# Interface replacements in a minibinder against prefoldin subunit 5

The target was prefoldin subunit 5 from Bacillariophycidae.

Target sequence: MVPAPSDASPSPDSINLDAMSLEQLNQVKQQEEGRLQALTNRYAQLRAAAARLNASQLAVGEVLTEGKEVMVPLTESVYVPGKIRDPTKLLVELGTGFYAEKTSKETQAYLDRKLKIVDANSENITQAVQYTRRNIDNLNVTMQGKLLEIRARQEGVRHRAKVEGEAS

Starting minibinder: GEEFLSYMEALEALKEYLEEQGEDFSDYELVAIYEIEFEDGTEGYLSYLQDEDGDIFAYVFINEDDELVFLSKWEVPIN

Predicted complex (target, then binder):
């Protein structure tokens, strides 16, 4: 906690909170809360994307571990065995409507690389969330201090007026 | 190569099937297409699609008289 004097100039790192009015602080707080909500929504989107990538990796990996045989349901009660001719060769989507024939090993490497990118972006969002939360905390502390100052002045004015009214 | 062209035919059959079912392929992500064969010598393609919720569905099309025909669809358990 650093209770800066009210005469301090704002810095470009947004530590100029003591120079702002209560109304200005509330406006900045509302902006930061909106930013926090957007970051939180983006994080949820990234975690959903990671979950989808994990599911794709499991599906491709299952073909490799369960062997080449797939039980194909013809009806609720009738299944026929099909064999994947070469479980190490498949068509995959590269994004934006492009497709490529890849090996299973290349596909797993591709999915793992995409997952690493999504996870890195998630970490960046986490850091931005932490920063935004700290800004909101600082705004709340500063606003509380200004409210206490206003209340103390109002109590002093009421007390002085009461004393003067009785004496005069 | 020649197998790549065959995979693209399977992809087109899948897109056509989805349209006939009132769905749009753009709502899915293609996970993989594999070649599949059955005991009677029938050849086909096994395709895995993932929807927006992350659920994975398998589709099988078989070659009958030089035409890919829908055989089956099911949800793949991923737990």
């Amino acid at each position: 906690m650093v209770p800066a004097p009210s005469d301090a100039s704002p810095s470009p790192d947004s530590i100029n909170l003591d120079a702002m009015s209560l109304e200005q602080l509330n406006q900045v707080k509302q902006q930061e809360e909106g930013r926090l909500q957007a970051l939180t929504n983006r994080y949820a989107q990234l975690r959903a994307a990671a979950a989808r990538l994990n599911a794709s990796q499991l599906a491709v990996g299952e073909v490799l571990t369960e062997g080449k045989e797939v039980m194909v349901p013809l009806t609720e009660s009738v299944y026929v065995p099909g064999k994947i001719r070469d479980p190490t060769k498949l068509l995959v989507e590269l994004g934006t409507g492009f497709y490529a024939e890849k090996t299973s090993k290349e596909t797993q490497a591709y999915l793992d690389r995409k997952l690493k990118i999504v996870d890195a972006n998630s970490e960046n969002i986490t850091q931005a969330v932490q920063y935004t939360r700290r800004n909101i905390d600082n705004l709340n502390v500063t606003m509380q201090g200004k409210l206490l100052e206003i209340r103390a002045r109002q109590e002093g004015v009421r007390h002085r007026a009461k004393v003067e009214g009785e004496a005069s | 190569g020649e197998e790549f062209l065959s995979y693209m035919e399977a992809l087109e059959a899948l897109k056509e099937y989805l349209e006939e079912q009132g769905e749009d392929f753009s709502d899915y992500e293609l996970v993989a297409i594999y070649e599949i064969e059955f005991e009677d010598g029938t050849e086909g393609y096994l395709s895995y699609l993932q929807d927006e919720d992350g659920d994975i569905f398998a589709y099988v099309f078989i070659n009958e008289d030089d035409e890919l025909v829908f055989l089956s669809k099911w949800e793949v358990p991923i737990n």

All structures and binding effects were predicted from computed models rather than measured.

## The first helix and neighbouring strands

The first mutant was F25W+E43D. Binder loop residue F25 had grazed target Y99, while E43, on strand 2, had formed a salt bridge with target R85. The change was predicted to help binding, and this mutant became the baseline. Both contacts persisted much as before, leaving the gain unexplained.

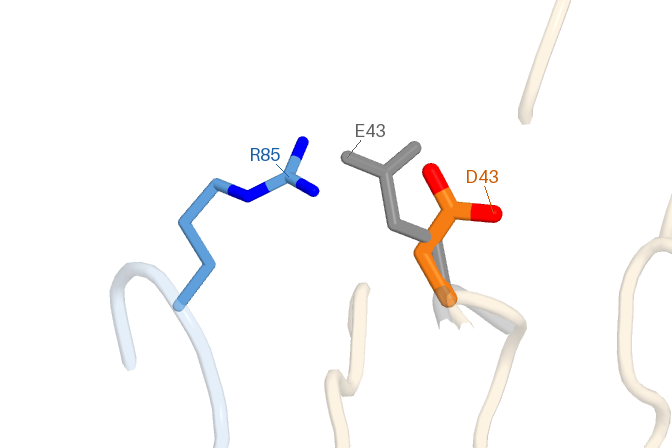
E43D beside target R85, with the old side chain gray, the new one orange and target residues blue. These views use one predicted model apiece and draw its polar contacts as dashes; only those that persist from model to model count as bonds in the text.

M8R+I56L replaced a helix 1 methionine lying against target Y99 and a strand 3 isoleucine against target A55. The model suggested that this left affinity lower than the baseline's. Both new residues made only glancing contact, and the helix lost contacts with target K89, L91 and E101, so looser packing was a likely cause.

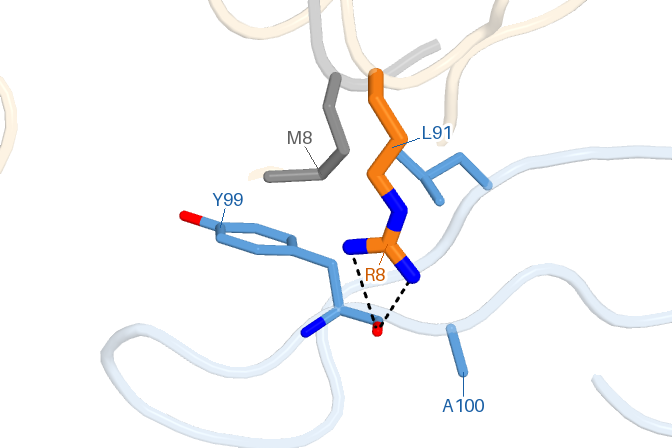
M8R near target L91, Y99 and A100.

In L11F+Q50F, the original helix leucine had touched target Y99, and the strand 2 glutamine had hydrogen-bonded to target S56 and the R52 backbone. Predicted affinity turned out lower. Binder F11 still met Y99, while F50 rested on target R52 and A55 without either hydrogen bond, a plausible cost.

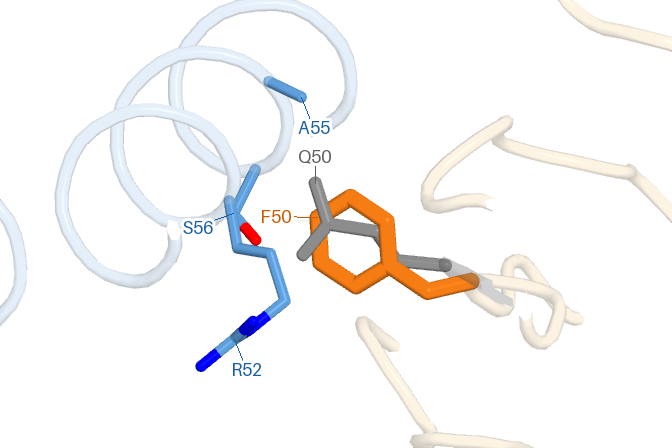
Q50F with target R52, A55 and S56.

L11M+K15E altered the same leucine and a helix lysine that had brushed target Y99. The change was expected to hurt binding. Binder M11 still packed against Y99, E15 made no lasting contact, and I78 lost target A59. Flexible methionine may have fitted less well than leucine.

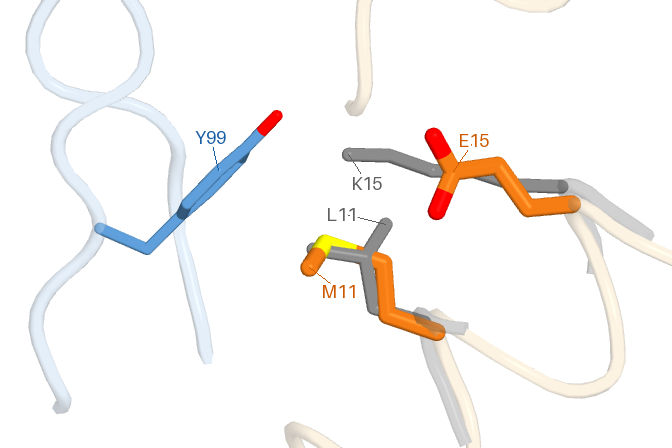
L11M+K15E beside target Y99.

L30A+Q50R changed the hydrogen-bonding glutamine along with strand 1 residue L30, which had touched target Y99 and made a backbone hydrogen bond to target E93. The model put affinity far below the baseline's. The hydrogen bonds survived, but binder R50 brought positive charge close to target R52. Repulsion and the smaller nonpolar surface of alanine may both have contributed.

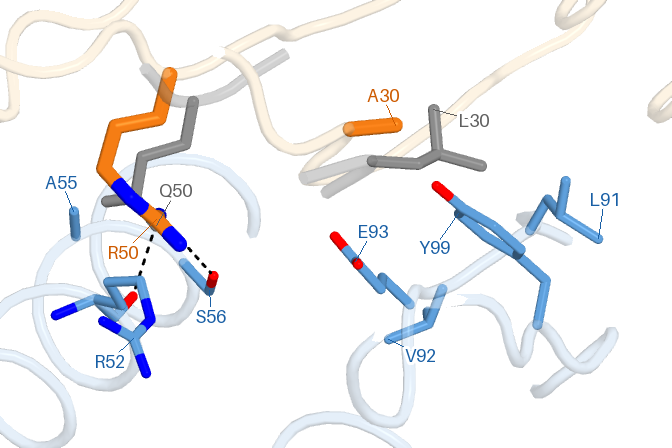
L30A+Q50R with target R52, S56, E93 and Y99 among the surrounding residues.

V31G+F38W affected strand 1, where V31 had contacted target S56 and F38 had nestled among target V72, V80, P81 and G82. Computed affinity turned out far lower. The binder could not be placed reliably, so any explanation was tentative: glycine may have loosened the strand, or tryptophan overfilled the site.

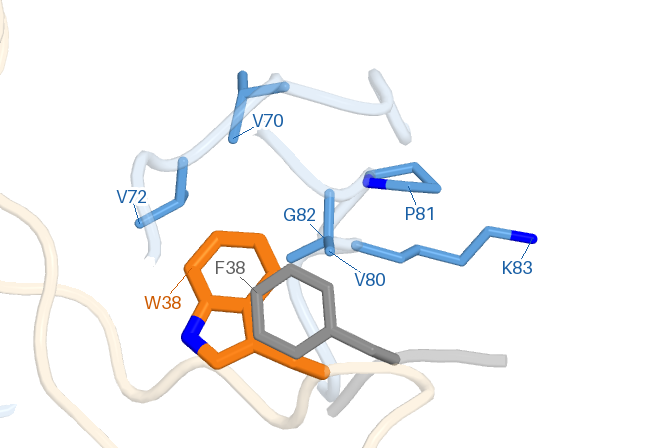
F38W with target V70, V72, V80, P81, G82 and K83.

In I33R+D51E, the strand 1 isoleucine had engaged target L91 through both backbone pairing and packing, while the strand 2 aspartate had skimmed target R52. The change was predicted to hurt binding. Binder R33 kept both interactions and E51 gained a backbone hydrogen bond to R52. These contacts did not explain the decline, although charge beside nonpolar L91 may have been costly.

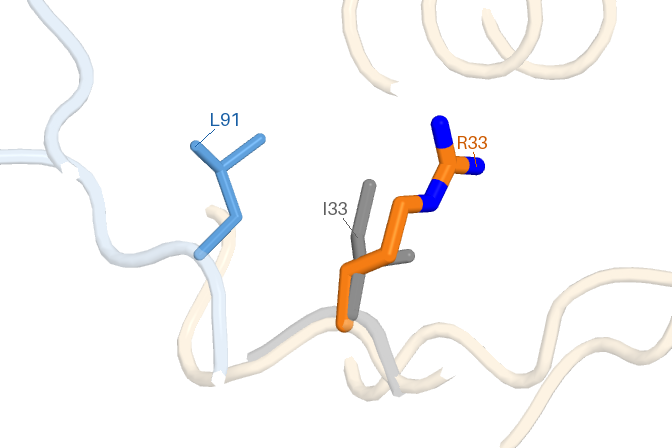
I33R beside target L91.

I33L+Q50N made conservative replacements at the positions facing target L91 and target R52 and S56. The model suggested higher affinity than before, and this mutant became the baseline. Binder L33 preserved the L91 interactions, and N50 kept only the S56 hydrogen bond. Binder L30 now also reached target L91 and V92, and binder E52 made a backbone hydrogen bond to R52, suggesting that neighbouring residues had settled more closely.

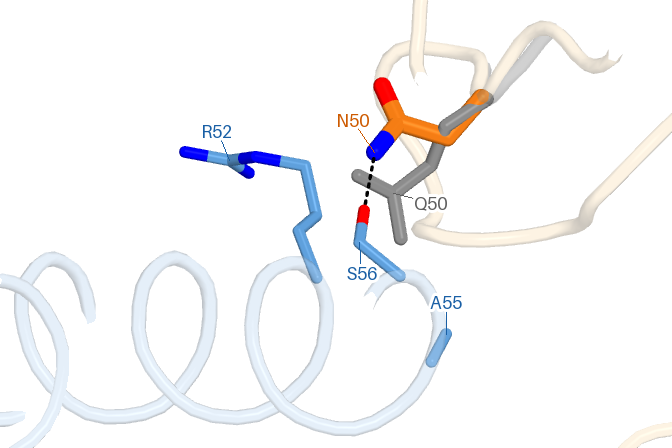
Q50N with target R52, A55 and S56.

L11I+N50E replaced the helix leucine, now against target L91 and Y99, and the asparagine bonded to target S56. Predicted affinity came out lower. Binder E50 retained that bond and touched target R52, but I11 and M8 both lost L91. Beta-branched isoleucine possibly suited the helix less well.

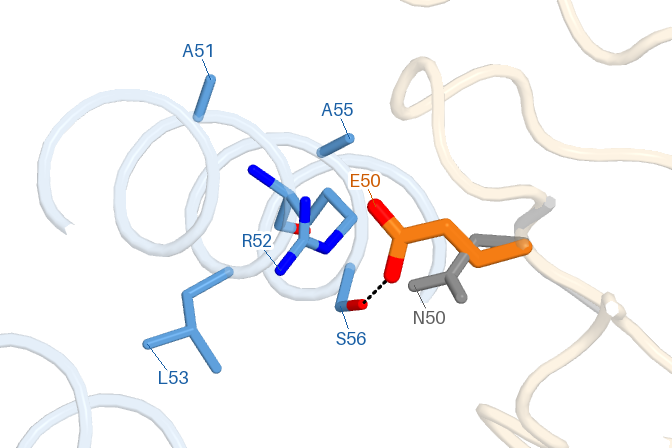
N50E with target A51, R52, L53, A55 and S56.

## The paired strand and the sheet face

In E37Q+S72G, the strand 1 glutamate had paired with the backbone of target K83 and formed a salt bridge with R85, while the strand 4 serine had hydrogen-bonded to the backbone of target P73. The change was roughly neutral for predicted binding and was not retained. Backbone pairing survived, but the salt bridge and serine bond disappeared, implying that neither was essential.

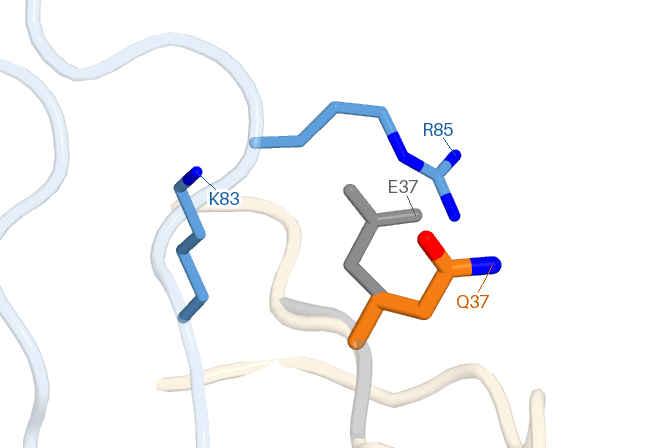
E37Q beside target K83 and R85.

L33S+L71T put small polar residues in place of leucines that had rested on target L91 and, from strand 4, target L74. The model suggested that affinity fell. Binder S33 kept only its backbone pairing and T71 scarcely reached L74, pointing to lost hydrophobic contact.

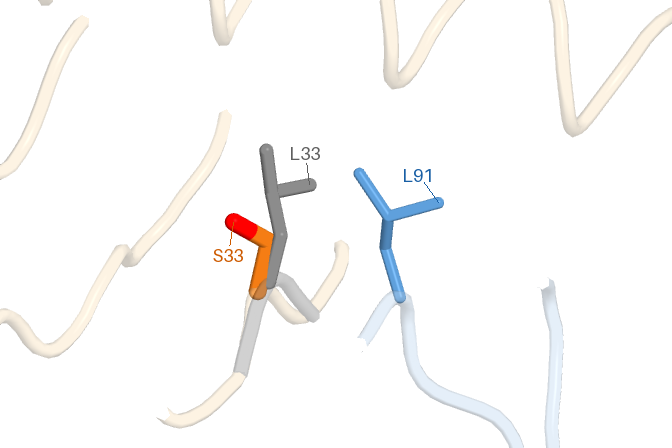
L33S beside target L91.

L30E+I56F replaced the leucine spanning target L91, V92 and Y99 and the isoleucine on target A55. Modelled affinity turned out far lower. Binder E30 merely grazed Y99 and lost the bond to target E93, while F56 shifted to target A59 and V63. A carboxylate was probably ill suited to the leucine's nonpolar site.

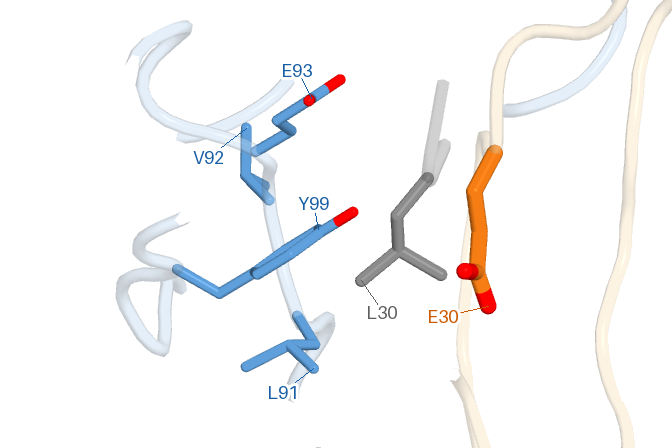
L30E with target L91, V92, E93 and Y99.

E35Y+E37A removed two strand 1 glutamates, each salt-bridged to target R85. The change was predicted to weaken binding. Both new residues kept their backbone pairing and lay against R85, but those bridges vanished, as did the one from binder D43. The arginine apparently favored some acidic partners, even though E37 had seemed dispensable.

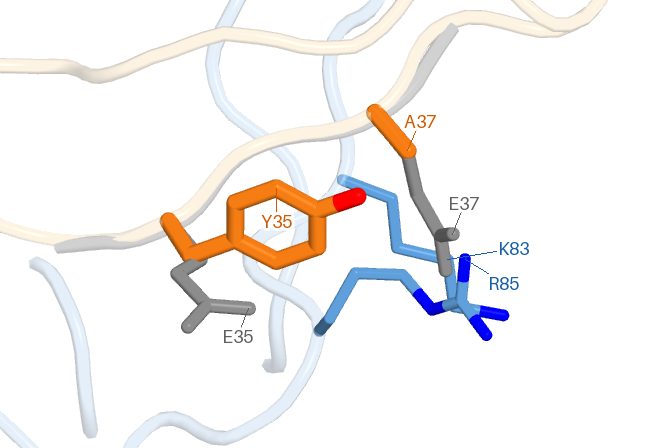
E35Y+E37A beside target K83 and R85.

L30H+I78P changed the leucine on target L91, V92 and Y99, together with a C-terminal loop isoleucine on target A55, L58 and A59. The model left affinity far below the baseline's. Binder H30 retained only Y99, and P78 just brushed L58. Diminished hydrophobic packing at both sites was the likely reason.

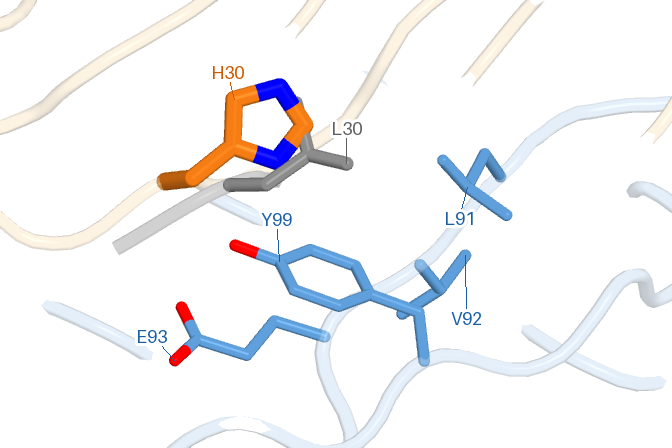
L30H with target L91, V92, E93 and Y99.

In F38M+L71Y, the phenylalanine had covered target V72, V80, P81 and G82, and the leucine had met target L74. Computed affinity proved far lower. Binder Y71 still contacted L74, whereas M38 reached only the valines. Despite a new backbone bond between binder E39 and target P81, methionine may have filled the site less well than a phenyl ring.

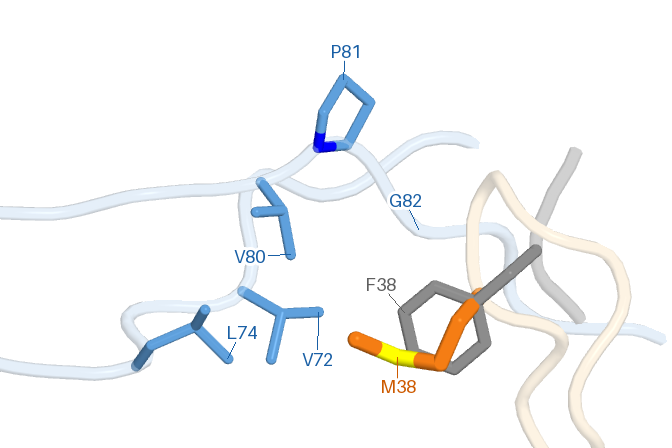
F38M with target V72, L74, V80, P81 and G82.

## Around target L91

L33A+I56K replaced side chains that had lain against target L91 and A55, respectively. The change was predicted to hurt binding severely. Binder A33 kept only backbone pairing, K56 hardly met A55, and I78 lost A55 too. Alanine may have been too small, and lysine too polar, for these surfaces.

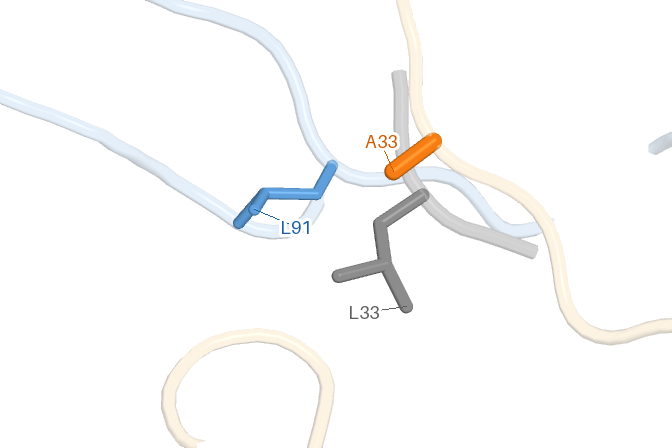
L33A beside target L91.

Y7L+W25F replaced a helix tyrosine that had touched target L91 and E101, and reverted the loop tryptophan, by then hydrogen-bonded to target Y99. The model suggested that affinity rose, and this mutant became the baseline. Binder L7 packed against target L90 and L91, while F25 only skimmed Y99 and L33 lost its packing on L91. A better aliphatic match at position 7 may have outweighed such losses, helped by new contacts from binder Y48 and I56 to target V60 and A59.

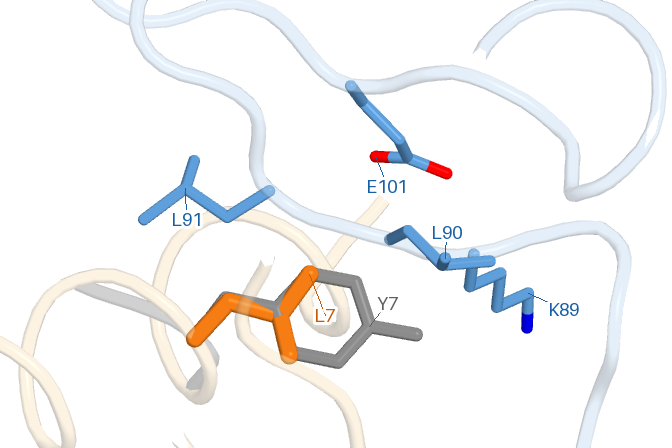
Y7L with target K89, L90, L91 and E101.

## The interface as a whole

The best design carried Y7L+I33L+E43D+Q50N and was predicted to bind far better than the starting minibinder, with a confidently modelled interface.

Final sequence: GEEFLSLMEALEALKEYLEEQGEDFSDYELVALYEIEFEDGTDGYLSYLNDEDGDIFAYVFINEDDELVFLSKWEVPIN

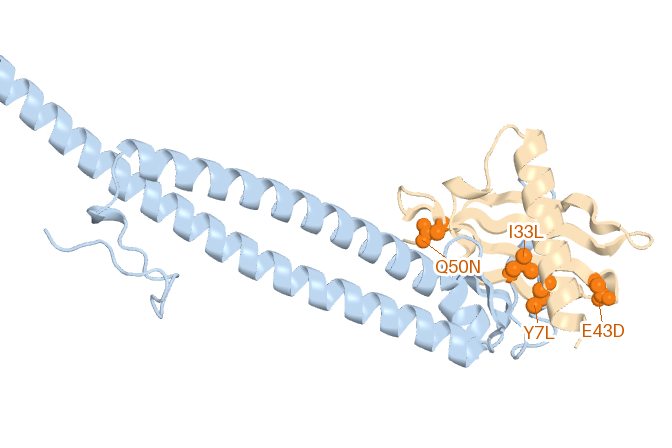
The final complex, with the target pale blue, the binder pale orange and side chains differing from the start as orange spheres.

Because replacements came in pairs, preferences at individual positions remained inferences. The predictions favored a binder strand whose positions 33, 35 and 37 paired with the backbones of target L91, R85 and K83, with acidic side chains near R85. Around target L90, L91 and Y99, they favored leucines at binder positions 7, 11, 30 and 33 and methionine at 8. Elsewhere they favored phenylalanine at 38 against target V72 and V80, leucine at 71 against target L74, isoleucines at 56 and 78 along the target helix bearing A55 and A59, and a small, neutral hydrogen-bonding residue at 50 facing target S56.

They disfavored charged or undersized side chains at these hydrophobic sites, charged or aromatic residues at 50, and the loss of every acidic partner of target R85. The largest predicted losses came in pairs that replaced binder L30 or F38, or that combined alanine at 33 with lysine at 56.